The binder covered a largely hydrophobic helix and the adjoining strand edge of its target, a bacterial SDR family oxidoreductase. Helices of the 85-residue minibinder lay against the target helix, while a binder strand paired with the exposed edge. All structures and binding effects described here were computed, not measured.

Target sequence: MQSAINAALEALVRGLALEYAPLRVNAVSPGLLRTPLWEGMDVTARERMYEAATQRLPVGRVGEAADVAQAVLFVTGNAYATGTTVYVDGGGTIA

Starting sequence, the first working design: SEEEIVMSIRRRGVEIAKERPDITLEELVEKVAELAEEFPDVFSDSDREAIRRIAELIDYVVRGMNPVLIKYPDGGITVIPIPPQ

Here is the predicted structure of the unmutated complex.
Amino acid sequence: MQSAINAALEALVRGLALEYAPLRVNAVSPGLLRTPLWEGMDVTARERMYEAATQRLPVGRVGEAADVAQAVLFVTGNAYATGTTVYVDGGGTIA
Amino acid sequence: SEEEIVMSIRRRGVEIAKERPDITLEELVEKVAELAEEFPDVFSDSDREAIRRIAELIDYVVRGMNPVLIKYPDGGITVIPIPPQ
């Protein structure tokens, strides 16, 4: 369950982008990634979690660190991008 | 609302950072945490990391950087300061 701070973070990003324009303030919101976070699980259980997500996710796979890095590079390097949250979740929020 | 409270803390934290241009990040974290203590129904001890990330975001913006916030599904938060080009 997300904290009150976590739920407000996108609004915080928009507010700072407005107040401090033309400075750019953005967020990236990853979905499920292959990360060490899950290494404490039994291997079979972990792979079933990834497979279930693969079947549910529109892109048909779990994310990787490189997927997130590309989004960070996008918001960092694109002068027209400000005040936005880029979701990199394989479609998880709409599935 | 929690959003209004967070935005109020952000505004007040920005004022502190502008009034004290020599403030260190650690001092700003302490000041933002003190502001959050005014709202114990919204902020708990488990929010300490998130409070630090808010203070980092404020510090970077006041210093003229283009920060990127990354929020993970497990609730983890990272703030990356990008110098202006």

The first design carried K18M, which was estimated to diminish binding greatly. Binder Lys18, in the first helix, had rested against target Tyr20, but with methionine no reliable complex emerged. A positive charge may have mattered here, and lysine was retained.

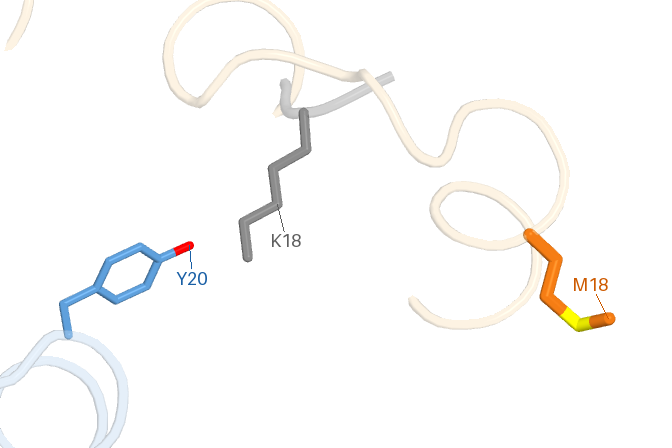
K18M beside target Tyr20, with the old side chain gray, the new one orange and the target blue. The close-ups each come from a single predicted structure, whose polar contacts are dashed; the discussion ignores those that don't recur across predictions.

For L57Q, V62I and G64L together, the prediction was much poorer binding. Binder Leu57, in the third helix, had covered target Leu12 and Leu16, whereas the other replaced residues only grazed the target. Polar glutamine may have suited those leucines badly, but the design could not be placed with confidence and was dropped.

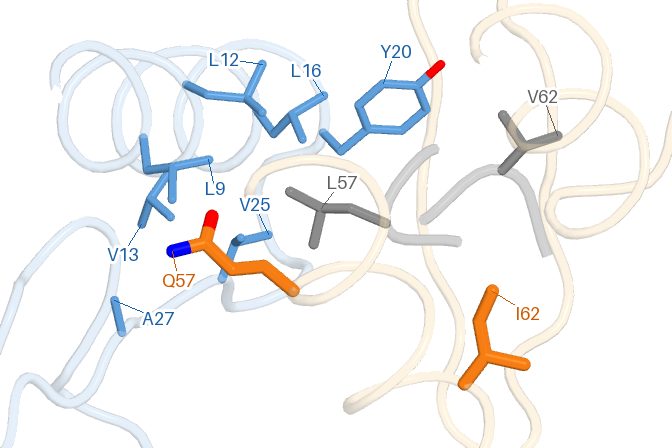
L57Q and V62I near target Leu12, Leu16 and Tyr20.

The E2M, I51L and P67A variant was predicted to be a far stronger binder than the working design, and took its place. Binder Met2 reached target Ile5 as well as Ala4, and binder Leu51 settled against Ile5, which isoleucine had only brushed. In the binder strand, Ala67 gave up packing against target Val25 but added a backbone hydrogen bond to target Arg24, plausibly because alanine has the amide hydrogen that proline lacks. No single replacement could be credited.

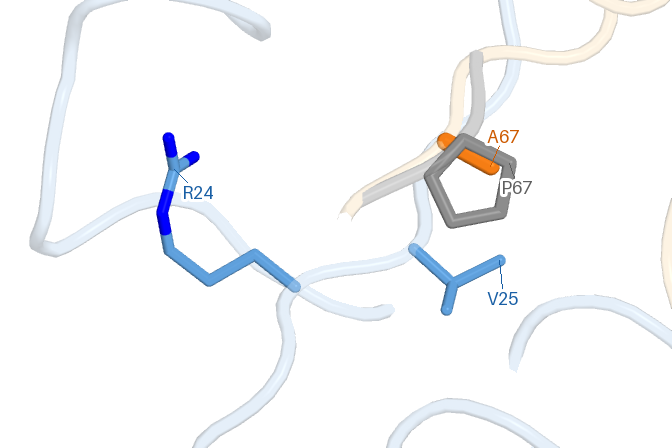
P67A beside target Arg24 and Val25.

Combining L57Y, P73K and G75A was expected to leave the binder much less able to bind, and the design was set aside. Binder Leu57 had met the target's helical leucines, binder Pro73 had touched target Pro30 and Gly31, and the backbone of binder Gly75 had bonded to target Asn6. Crowding or a distorted turn was possible, but there was no dependable structure to inspect.

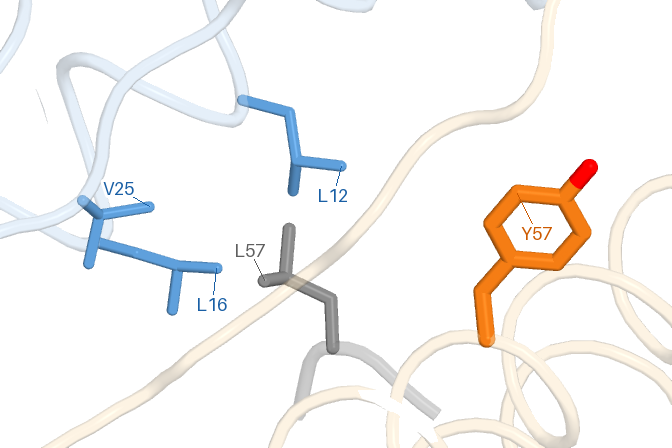
L57Y near target Leu12, Leu16 and Val25.

In predicted binding, F43Y, V62A and K71Q made the binder far inferior to the working design, which was kept. Binder Phe43 and Val62 had contacted target Ile5 and Tyr20, respectively, and binder Lys71 had formed a salt bridge with target Glu10. Without a credible new complex, the cause remained unresolved.

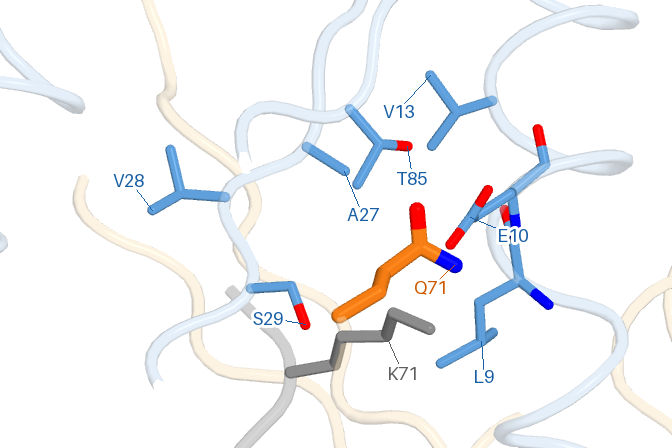
K71Q near target Leu9, Glu10 and Ser29.

The replacements R10E, F43E and K71T were estimated to weaken binding sharply and were discarded. Binder Arg10 had paired with target Glu19, so glutamate there may have been repelled. A charge also replaced the ring lying on target Ile5, and threonine shortened the side chain beside target Leu9. No convincing arrangement emerged to distinguish these effects.

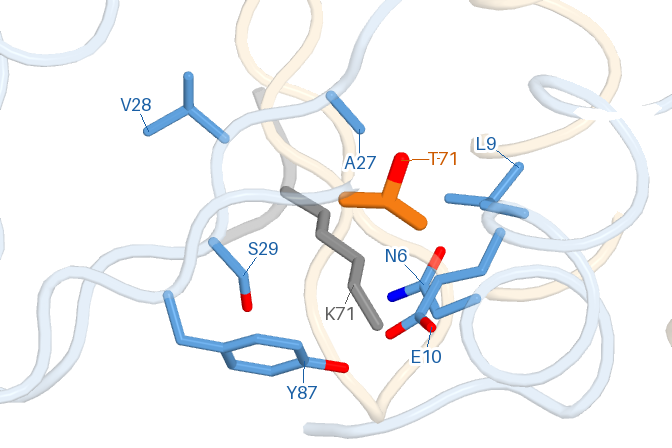
K71T near target Asn6, Leu9 and Glu10.

For D47L alone, the computed verdict was much poorer binding, so aspartate stayed. Binder Leu47 touched target Ile5, as aspartate had, but binder Phe43 and Ala50 lost that residue, and binder Val6 lost target Leu12. The added hydrophobic group apparently disturbed the surrounding packing.

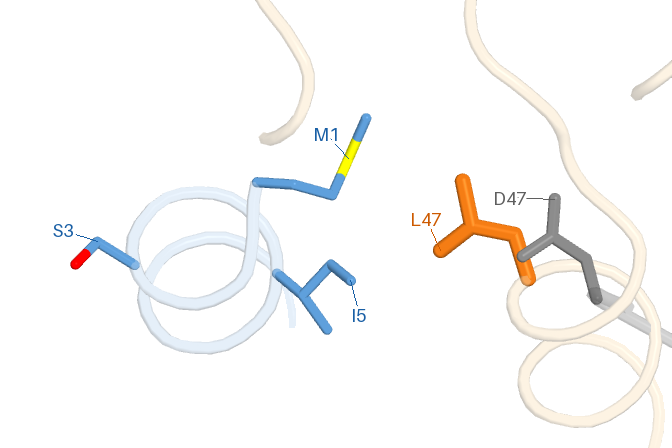
D47L beside target Met1, Ser3 and Ile5.

The L57Q, N66H and K71H variant was modelled as a far weaker binder and was rejected. Glutamine again replaced the leucine covering target Leu12 and Leu16, while histidines replaced side chains bonded to target Arg24 and Glu10. The complex was too uncertain to apportion the loss.

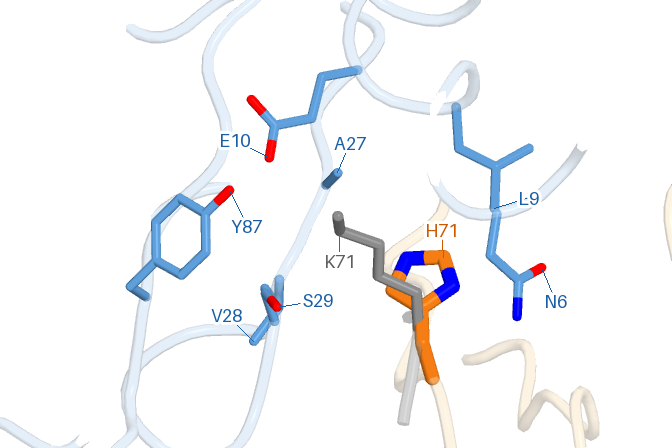
K71H near target Leu9, Glu10 and Ser29.

F43V, D47N and I54V were expected to leave the binder less able to bind and were not adopted. All the original side chains had contacted target Ile5. Now binder Val43 had no steady partner, Asn47 merely grazed Ile5, and Val54 held only target Leu12. Binder Leu51 also lost Ile5, suggesting that the whole cluster had loosened.

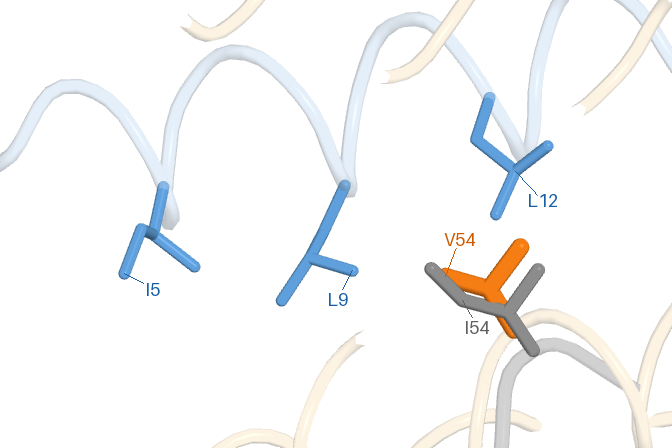
I54V beside target Ile5, Leu9 and Leu12.

In computed binding, R10M made the binder superior, and it entered the working design. Arginine had spanned target Leu12, Gly15 and Leu16 and paired with Glu19; methionine kept only Leu16. However, binder Met7 gained target Gly15 and Leu16, and binder Arg11 took up Glu19. A nonpolar side chain may have suited this stretch better, even though contacts elsewhere lapsed, including that of binder Lys18 with target Tyr20.

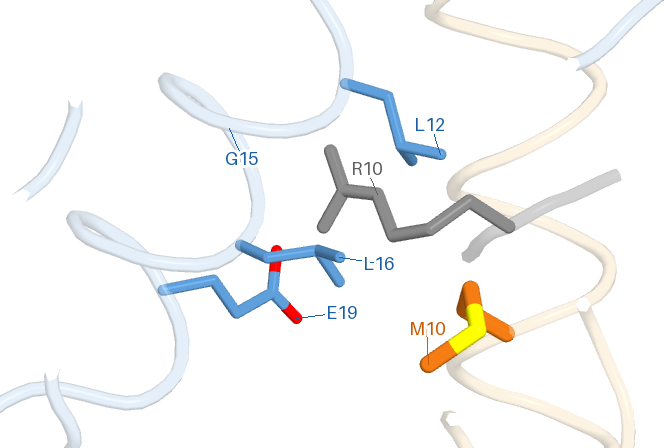
R10M beside target Leu12, Gly15, Leu16 and Glu19.

N66W, I70W and P73Y were estimated to reduce binding severely and were abandoned. Binder Asn66 had bonded to the backbone of target Arg24, binder Ile70 had lain against target Pro30 and Val72, and binder Pro73 had met target Gly31. Large rings may have obstructed strand pairing, though no trustworthy structure showed this.

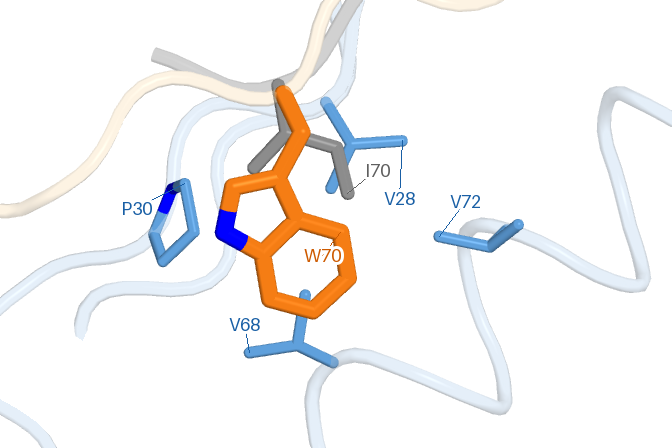
I70W near target Val28, Pro30 and Val72.

For M10E, R11L and A67L, the prediction was much poorer binding, and the working design stood. The replacements put a charge beside target Leu16, removed the salt bridge to target Glu19, and enlarged a residue in the paired strand. Any could have contributed, since the binder found no reliable placement.

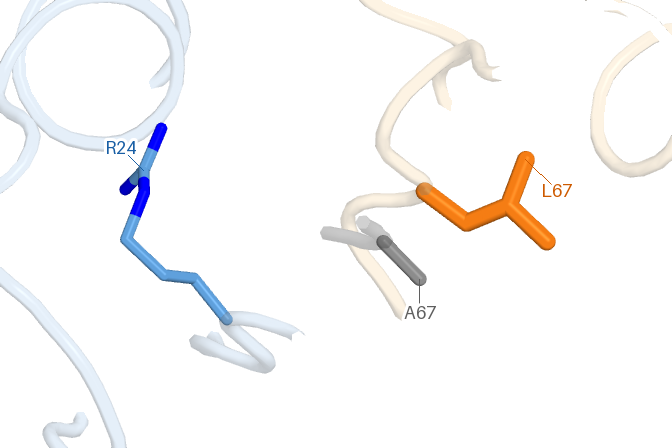
A67L near target Arg24.

The E15R, K18R and V62A variant was predicted to be a stronger binder and became the working design. None of these positions had held a steady contact just beforehand. Binder Arg18 now formed a salt bridge with target Glu19, hydrogen-bonded to its backbone and leaned on target Tyr20, which binder Ala62 also touched. Binder Arg15 remained unengaged, and Arg11 lost Glu19. A firmer hold on the end of the target helix plausibly explained the joint gain.

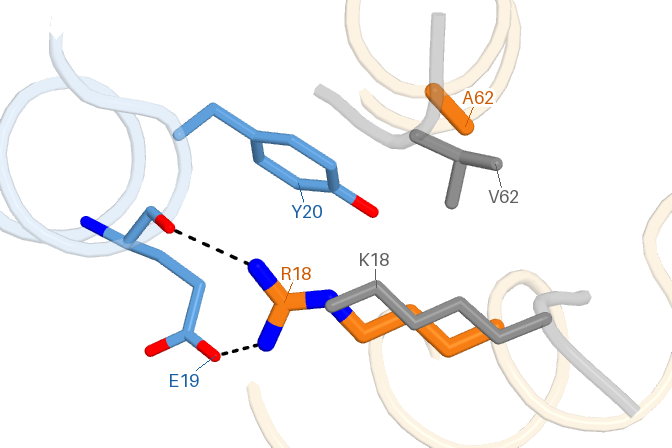
K18R and V62A beside target Glu19 and Tyr20.

E3R, I54A and I58M were expected to leave the binder far less able to bind and were dropped. Binder Arg3 kept glutamate's contacts with target Ala8 and Ala11, and position 58 remained marginal. Binder Ile54 had covered target Ile5 and Leu12, whereas alanine only skimmed Leu9 and Leu12, perhaps leaving a hydrophobic gap.

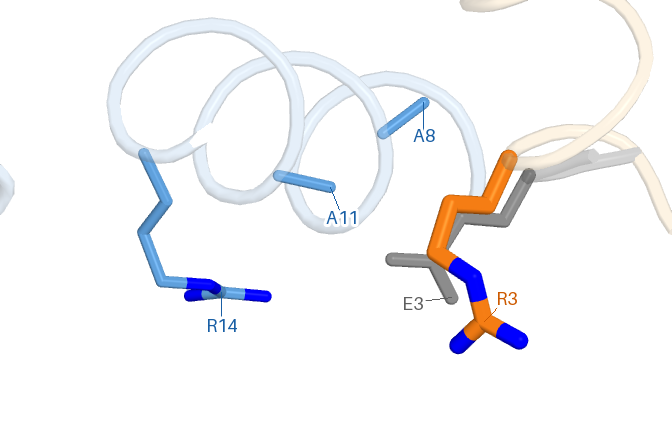
E3R beside target Ala8, Ala11 and Arg14.

In modelled binding, L69K made the binder far inferior, so leucine stayed. From the paired strand, binder Leu69 had nestled among target Leu9, Val13 and Ala27. Lysine yielded no convincing complex, probably because burying a charge there was costly.

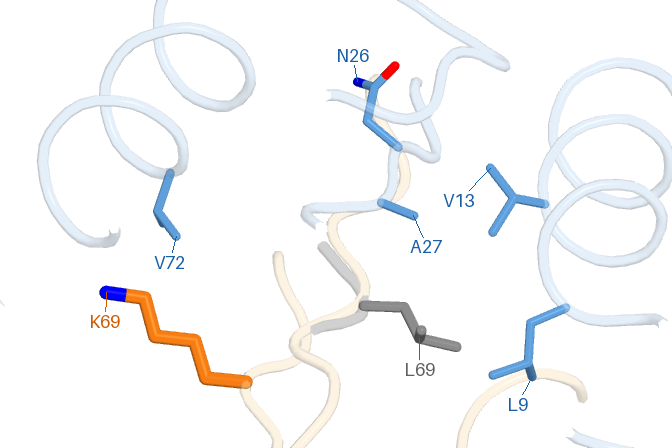
L69K near target Leu9, Val13 and Ala27.

D47E, L51F and I70T were estimated to diminish binding greatly and were not kept. Binder Glu47 shifted from target Ile5 to Met1, binder Phe51 also lost Ile5, and binder Thr70 retained target Pro30 but not Val72. A new hydrogen bond to the Met1 backbone apparently could not repay the lost packing.

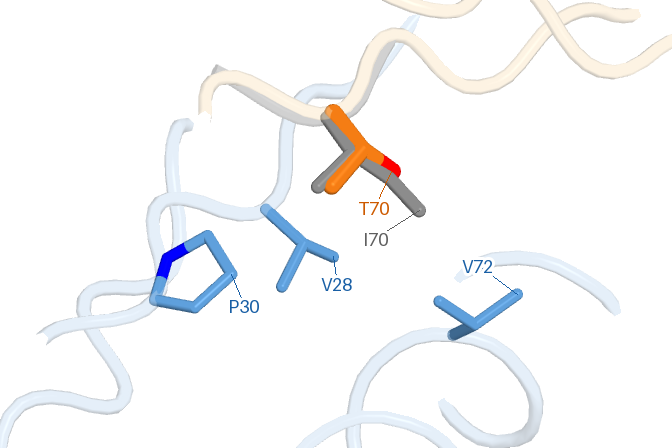
I70T beside target Val28, Pro30 and Val72.

For V6L, R15E and K71I, the computed verdict was essentially unchanged binding, and the working design remained. Binder Leu6 traded target Ala4 and Ile5 for Leu12, while position 15 still had no steady partner. Binder Ile71 lost the salt bridge to target Glu10 but kept Leu9 and the backbone bond to Val28, and gained Asn6 and Ala27. Nonpolar packing may have compensated for the ion pair.

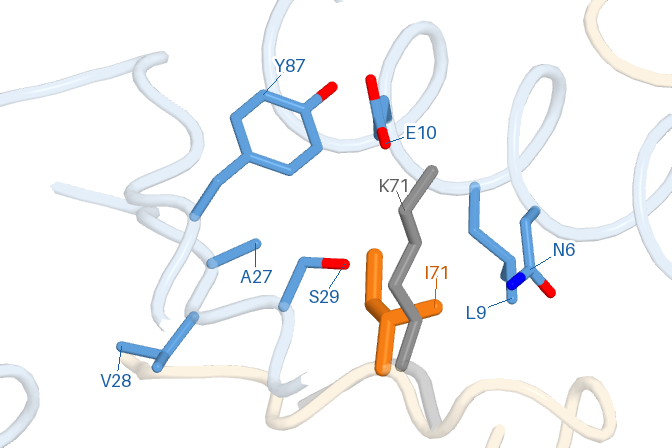
K71I near target Asn6, Leu9, Glu10 and Ala27.

The best design overall therefore carried E2M, R10M, E15R, K18R, I51L, V62A and P67A, and was predicted to bind far better than the start.

Final sequence: SMEEIVMSIMRRGVRIARERPDITLEELVEKVAELAEEFPDVFSDSDREALRRIAELIDYVARGMNAVLIKYPDGGITVIPIPPQ

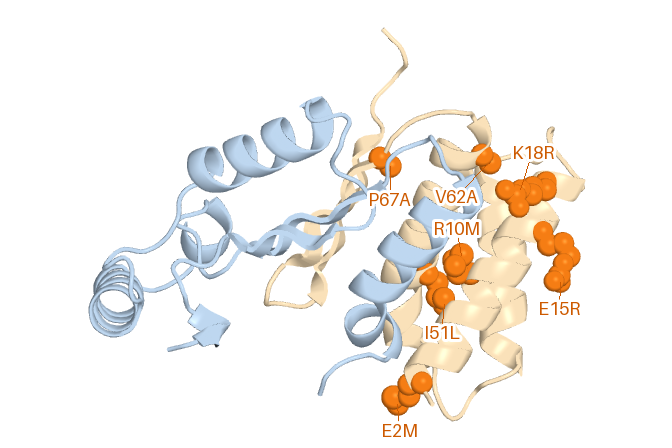
The final complex, with the target pale blue, the binder pale orange and the side chains that differ from the start as orange spheres.

Against this target, the predictions favored close nonpolar coverage of the helix: binder Phe43, Leu51 and Ile54 around target Ile5, with binder Met2 nearby, and binder Met10 and Leu57 over target Leu16. At target Glu19 and Tyr20, they favored a long, positive side chain at binder position 18, with arginine arriving alongside a small Ala62. Along the strand edge, they favored backbone pairing through binder Ala67, Leu69 and position 71, with aliphatic side chains at 69 and 70, and lysine or possibly isoleucine at 71. They disfavored lysine at 69, methionine at 18 and leucine in place of binder Asp47. Combined replacements also argued, less directly, against acids at 10, smaller residues at 54, glutamine at 57 and bulky rings along the binder strand.